Researcher: The target is a bacterial AlpA family transcriptional regulator: MTDTFLRLPKVKQRTGFGRSQIYLLIKQGKFPKQIHIGPNSVAWLDSEVSEWMKERIRLSRNNDTLGQG

The starting binder is a nanobody, numbered sequentially along its chain: EVQLVESGGGLVQPGRSLTLSCAASGFDARKRLVGWYRQAPGKQRELVAAIYFGNINYADSVKGRFTISRDNAKNSIYLQMNSLRPEDTALYYCARIDILDPNNKHDVWGQGTQVTVSS

In silico complex, binder last:
């Protein structure tokens, strides 16, 4: 349906990470890859960043809550 | 329940090709870090190829020869292995990798499928 291109400032705002941290995670294969939207322009899909955030939240909450026997 | 079931391994001659398949169930393989690892006798398990939201990574030893792909309709991932060499001989595992866990505690592994490359 509808998705949104997020430029790096928005991705930093959404995730709380800086540029170098985001690109390190991409290099490690642990963050969604950017899309080239022009000759010198990249963006991320909002839907993919959101799924990444959900996975991070779920894992953090499972490790911190103690229903994990 | 979460399961990963590998198939397609076998004995092949050097220079030949083989395709491995991994059927995933219990989760959406589009939304998780998934890939292939291998372990040869006496060696540590090593990454072969992985895919996560357009991010595709290969071990240097297989770049240009192996290709990972995904069939979203079948919730499956594949490893096309071309130009096979004796050093590719290993037990090949499909895995779902936890993006947060540095100790790999929550990774999910299949049983493995053997690939043997020999004359």
């Amino acid at each position: 349906m509808t998705d949104t291109f997020l430029r790096l400032p928005k991705v930093k705002q959404r995730t709380g990470f800086g540029r170098s941290q985001i690109y390190l995670l991409i290099k490690q294969g642990k963050f969604p890859k950017q899309i080239h939207i022009g000759p010198n322009s990249v963006a991320w899909l909002d839907s993919e960043v959101s799924e990444w955030m959900k996975e991070r939240i779920r894992l953090s909450r499972n490790n911190d809550t103690l229903g994990q026997g | 329940e979460v399961q990963l079931v590998e198939s397609g391994g076998g004995l092949v001659q050097p220079g030949r090709s083989l395709t491995l398949s991994c059927a995933a169930s219990g989760f959406d393989a589009r939304k998780r870090l998934v890939g292939w690892y291998r372990q040869a006798p006496g060696k540590q398990r090593e990454l072969v190829a992985a895919i996560y939201f357009g991010n595709i990574n290969y071990a240097d030893s297989v770049k240009g020869r192996f290709t990972i792909s995904r069939d979203n309709a079948k919730n499956s991932i594949y490893l096309q292995m071309n130009s096979l060499r004796p050093e590719d001989t290993a037990l090949y595992y499909c895995a779902r990798i936890d993006i947060l866990d540095p100790n790999n505690k929550h990774d999910v592994w299949g049983q493995g499928t053997q690939v043997t490359v020999s004359s």

All structures and binding effects here are model predictions, so experiments might show something different.

The first step is G54M in the binder's CDR2, where glycine only grazes target K33. Does it compromise binding?

Modeller: Yes, predicted binding is weaker, so glycine stays. Methionine also just brushes target K33, while hydrogen bonds from binder Y52 to target E55 and between the backbones of binder F53 and target K33 disappear. The long side chain may disturb the loop.

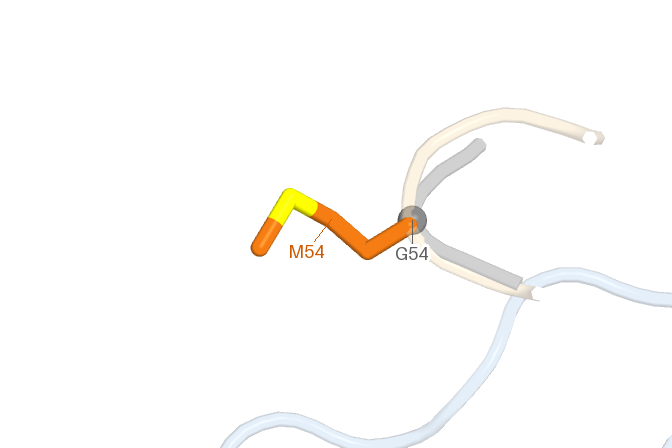
G54M is shown with the old side chain gray and the new one orange; target residues, blue in close-ups, are too distant to appear. Throughout, dashed lines are the polar contacts of just the one model drawn; the text goes by what most predictions agree on, which may be fewer bonds.

Researcher: Binder N55 in CDR2 hydrogen-bonds to the backbone of target I26 and F31 and rests against G29 and K33. What does N55Q do to binding?

Modeller: It greatly weakens predicted binding and is dropped. The variant cannot be placed reliably on the target. Glutamine keeps the amide, but its extra carbon probably spoils the alignment with that backbone.

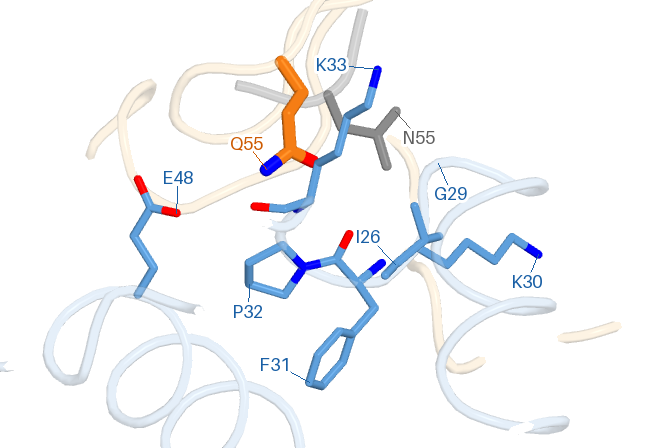
N55Q is shown with target I26, G29, F31 and K33.

Researcher: Binder L100 in CDR3 touches target L59. Does L100A impair binding?

Modeller: No, it improves predicted binding and becomes the running best. Alanine sits against target R56 instead. A smaller side chain may let the loop settle more comfortably against this helix.

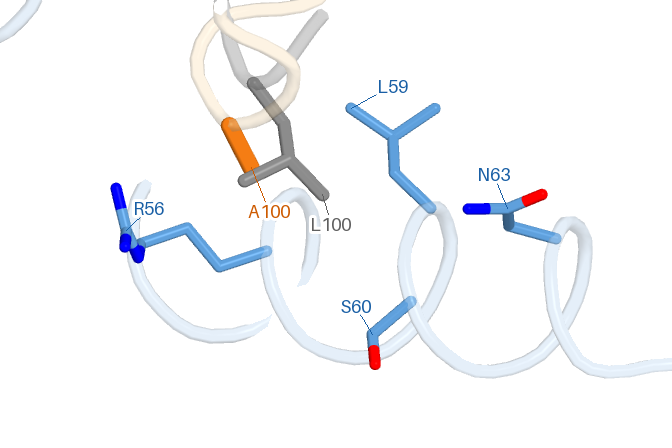
L100A is shown with target R56, L59, S60 and N63.

Researcher: Binder F53 in CDR2 lies against target P32, E48 and E51, with a backbone hydrogen bond to K33. Does F53N outperform the running best?

Modeller: No, it is predicted to underperform badly, so phenylalanine stays. No dependable binding arrangement emerges. A small, polar asparagine probably cannot replace the ring's broad contact with the proline and the glutamate side chains.

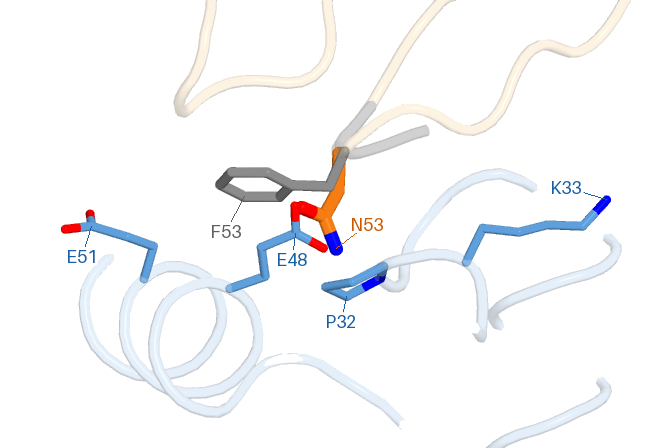
F53N is overlaid on the earlier design's pose, with target P32, K33, E48 and E51.

Researcher: The next step combines R32K, G54S and D98N. Binder R32 in CDR1 forms a salt bridge with target E55, near the like-charged R58. Binder G54 grazes target K33, and binder D98 in CDR3 touches target L59. Does the combination compromise binding?

Modeller: No, it is a predicted improvement, and all three substitutions carry forward. Each position keeps its contacts, so these neither explain the gain nor single out a substitution. Binder F53 loses its backbone hydrogen bond to target K33, suggesting that bond is dispensable.

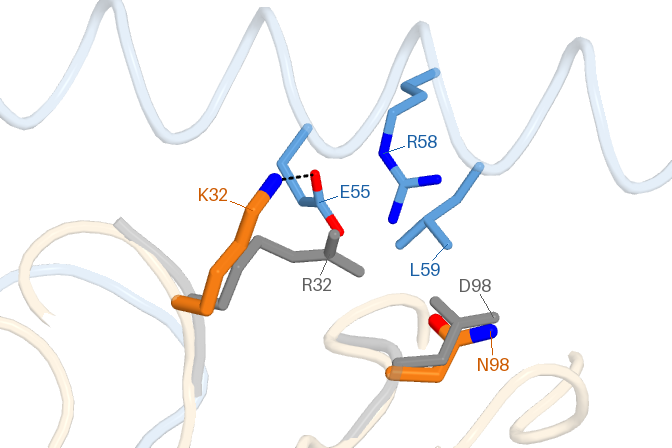
R32K and D98N are shown with target E55, R58 and L59.

Researcher: Binder N55 bonds to the backbone of target I26 and F31. In CDR3, N103 has no stable contact and H106 now touches target L66. What do N55D, N103G and H106T together do to binding?

Modeller: They sharply weaken modelled binding, and none is kept. The variant's placement is uncertain. Aspartate lacks asparagine's side-chain hydrogen-bond donor and may suit backbone carbonyls poorly, but the other substitutions could also be responsible.

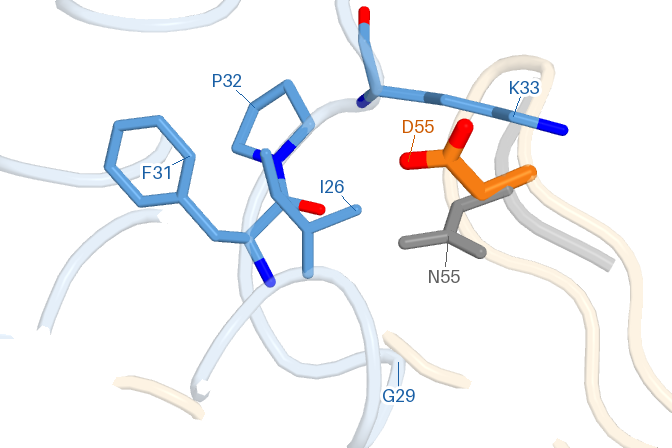
N55D is overlaid on the earlier design's pose, with target I26, G29, F31 and K33.

Researcher: Binder P102 in CDR3 makes no lasting target contact. Does P102Q impair binding?

Modeller: No, predicted binding is left intact, and the running best keeps proline. Glutamine makes no lasting contact either, and the loop apparently does not need proline's rigidity here.

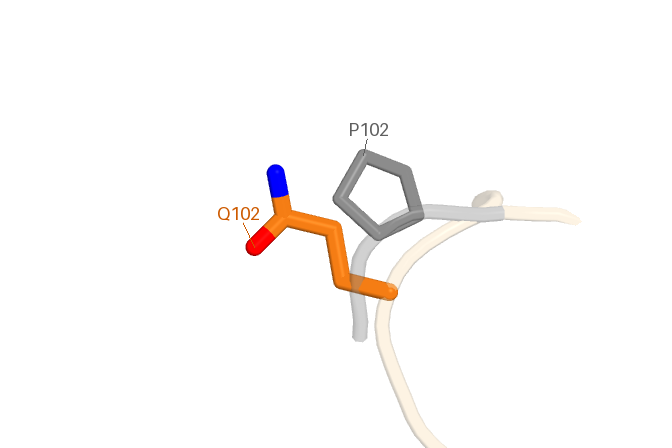
P102Q is shown with no target residue near enough to draw.

Researcher: Binder D28 in CDR1 also lacks a steady target partner. Is it correct to say that D28T outperforms the running best?

Modeller: No, computed performance is on par, so aspartate stays. Threonine finds no partner either, suggesting this negative charge matters little.

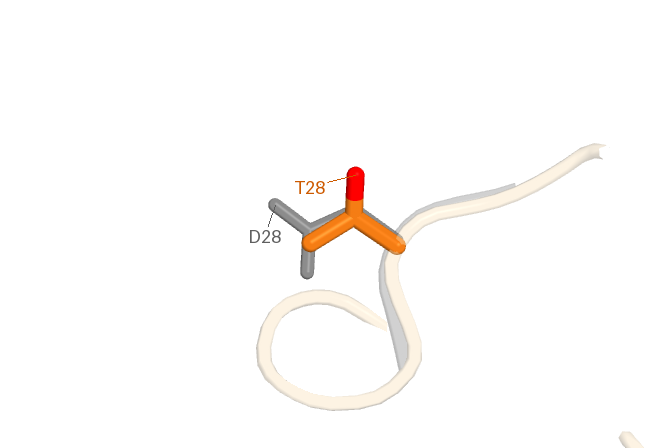
D28T is shown with no target residue in range.

Researcher: Binder K32 pairs with target E55, close to R58. Does restoring arginine with K32R compromise binding?

Modeller: No, it matches the running best in the predictions, and lysine stays. The salt bridge and nearby like charge persist. Binder I99 gains a backbone hydrogen bond to target E55 but loses contact with R56, and binder H106 meets target L59. Either positive residue seems to serve, so R32K alone probably does not explain the earlier gain.

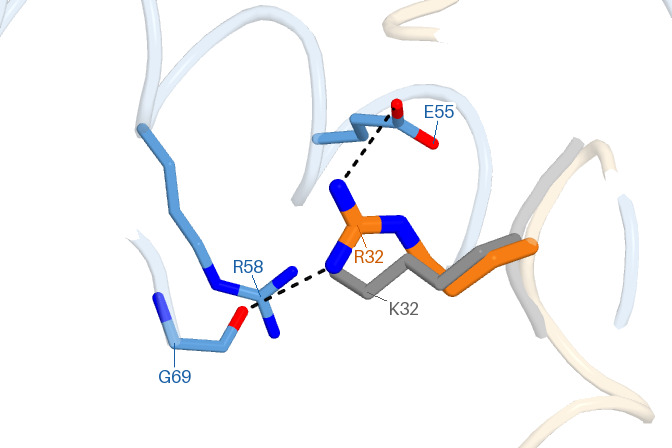
K32R is shown with target E55, R58 and G69.

Researcher: Binder I99 in CDR3 nestles against target W52, E55 and R56. What does I99P do to binding?

Modeller: It weakens predicted binding and is set aside. Proline touches target K30, W52 and E55 but not R56. Binder L33 loses target K30, and binder N98 loses target L59, which binder D101 picks up. Binder N57 and N98 gain hydrogen bonds to the backbone of target Q28 and E55, respectively. Proline's constrained backbone may reshape the loop at a cost those bonds cannot repay.

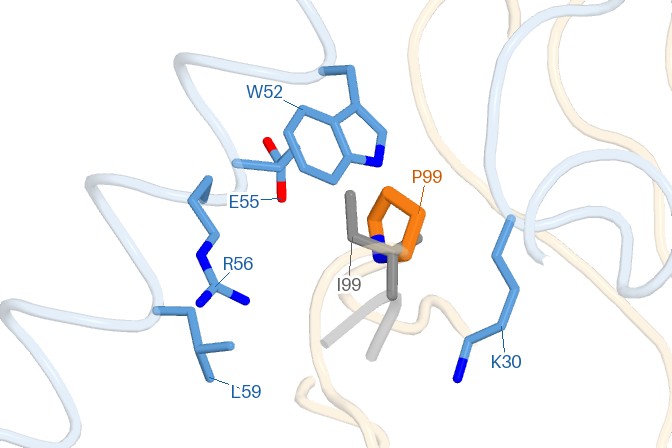
I99P is shown with target K30, W52, E55, R56 and L59.

Researcher: Binder L33 in CDR1 leans on target K30. Does L33Y outperform the running best?

Modeller: No, its predicted binding is far poorer, so leucine stays. There is no trustworthy pose to inspect, but tyrosine's ring may be too bulky for the space beside that lysine.

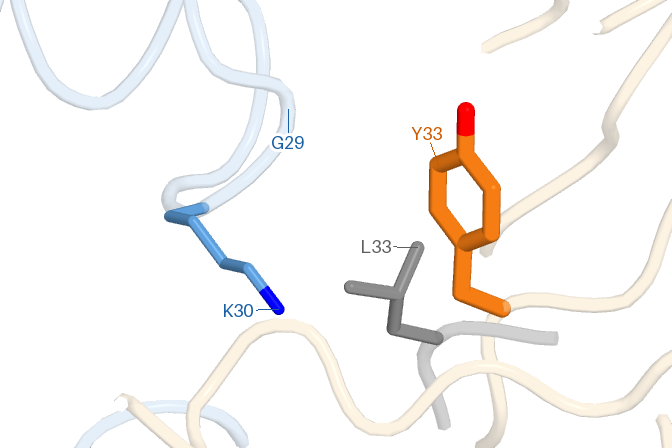
L33Y is shown with target G29 and K30.

Researcher: Binder K31 in CDR1 forms a salt bridge with target E51. Binder Y52 in CDR2 contacts target K30, F31, P32 and W52, while binder R96 in CDR3 lies near the like-charged target R58. Do K31Y, Y52L and R96L together compromise binding?

Modeller: Yes, severely in the predictions, and all three are dropped. The complex has no reliable arrangement. Losing a salt bridge and an aromatic contact could outweigh any relief of repulsion, though the effects cannot be separated.

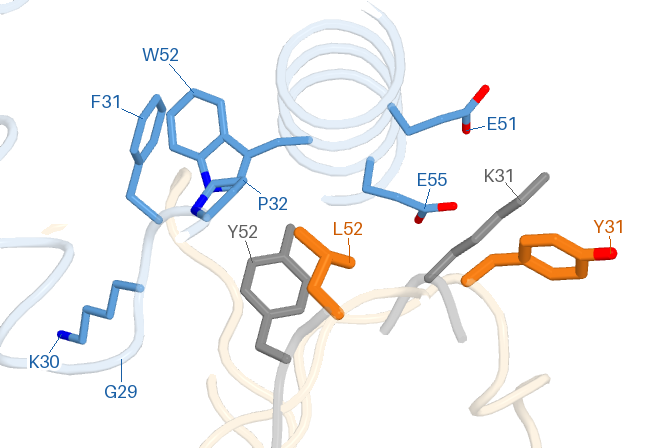
Y52L and K31Y are shown with target K30, F31, P32, E51 and W52.

Researcher: Binder N55 still bonds to the backbone of target I26 and F31 and touches K33. Does N55I impair binding?

Modeller: Yes, modelled binding is heavily impaired, so asparagine stays. No convincing pose emerges. Isoleucine's side chain cannot form hydrogen bonds, and together with the glutamine result this suggests the site needs an amide of just the asparagine's reach.

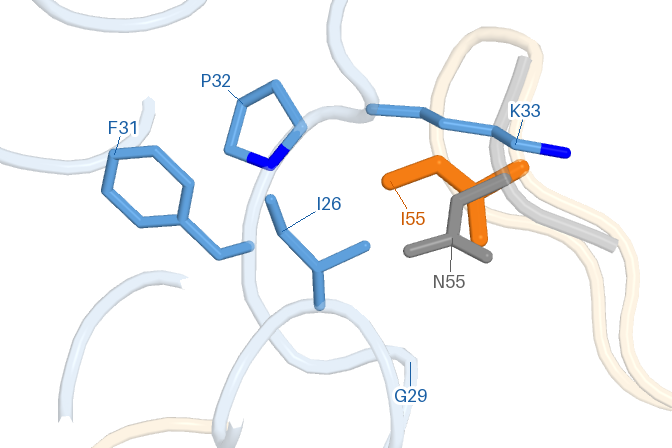
N55I is overlaid on the earlier design's pose, with target I26, G29, F31 and K33.

Researcher: Binder R30 in CDR1 has no persistent target contact. Is it correct to say that R30S outperforms the running best?

Modeller: Yes, it is predicted to bind better and becomes the running best. Serine has no persistent contact either, so the contacts leave this gain unexplained.

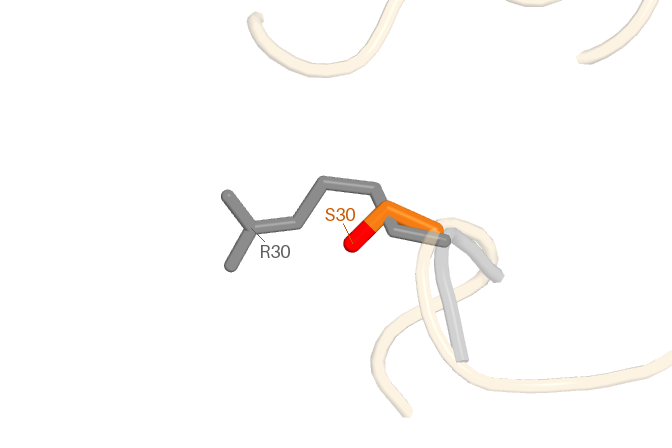
R30S is shown with no target residue close enough to appear.

Researcher: Binder Y52 lies against target K30, F31, P32 and W52. Does Y52V compromise binding?

Modeller: Yes, predicted binding falls steeply, and tyrosine stays. Valine reaches only target P32, and the binder shifts. Its framework residues Y37 and L47 meet target Q28 and K27, respectively, while binder K31 loses its salt bridge to target E51 and binder K32 stops packing against target E55. The ring probably helps hold the binder's orientation.

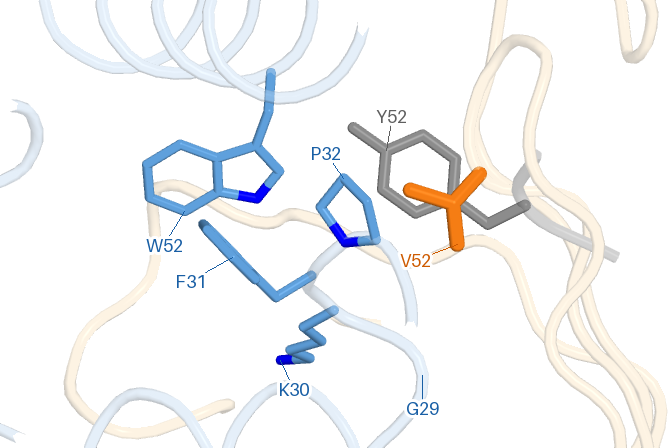
Y52V is shown with target K30, F31, P32 and W52.

Researcher: Binder I99 contacts target W52, E55 and R56. What does I99L do to binding?

Modeller: Nothing notable; predicted binding holds steady, and the running best keeps isoleucine. Leucine touches the same residues, so a similarly sized hydrophobic side chain without proline's constraint seems sufficient.

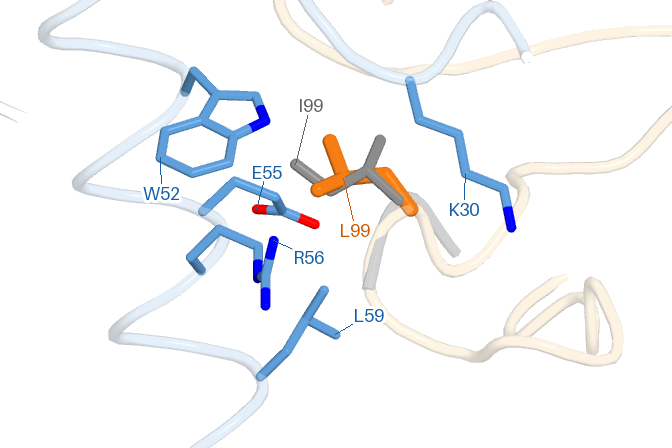
I99L is shown with target W52, E55 and R56.

Researcher: Y52S replaces the binder's ring against target K30, F31, P32 and W52 with serine. Does it impair binding?

Modeller: Yes, computed binding is far weaker, and the substitution is dropped. The variant cannot be positioned with confidence. A hydroxyl alone is apparently not enough, and as with valine, the likely loss is the broad aromatic surface.

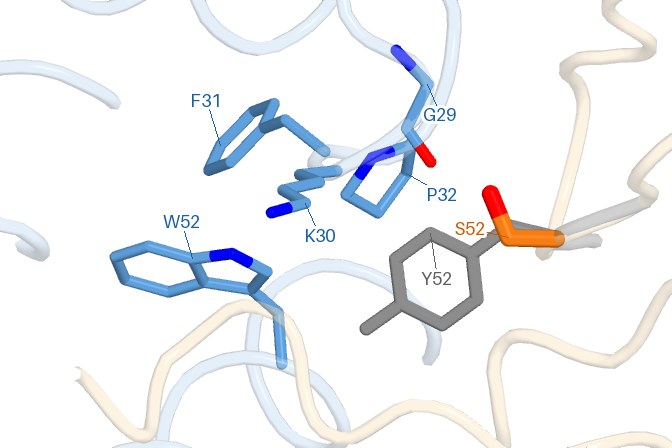
Y52S is overlaid on the earlier design's pose, with target K30, F31, P32 and W52.

Researcher: Which design is best overall?

Modeller: The one carrying R30S, R32K, G54S, D98N and L100A. It is predicted to bind far better than the start, with a confidently modelled interface. Its sequence is: EVQLVESGGGLVQPGRSLTLSCAASGFDASKKLVGWYRQAPGKQRELVAAIYFSNINYADSVKGRFTISRDNAKNSIYLQMNSLRPEDTALYYCARINIADPNNKHDVWGQGTQVTVSS

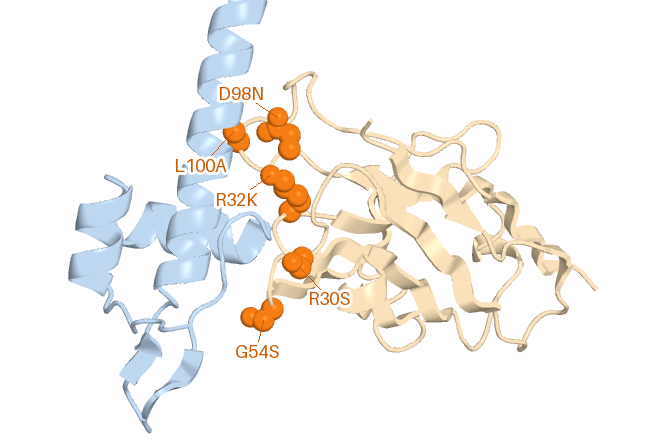
The final complex is shown with the target pale blue, the binder pale orange and side chains that differ from the start as orange spheres.

Researcher: What does this target want from a binder?

Modeller: The predictions favor a CDR2 with two aromatic rings and a short amide. Binder Y52 covers target K30, F31, P32 and W52, binder F53 covers target P32, E48 and E51, and binder N55 bonds to the backbone of target I26 and F31.

In CDR1, the favored designs keep positive residues at 31 and 32 facing target E51 and E55. Lysine or arginine serves at 32, while 31 is never changed alone. Binder L33 suits target K30, and serine is preferred to arginine at binder position 30. In CDR3, the predictions favor isoleucine or leucine at 99 against target W52, E55 and R56, and a small alanine at 100.

On the binder, they argue against removing either CDR2 ring, replacing N55, or introducing tyrosine at 33, methionine at 54 or proline at 99.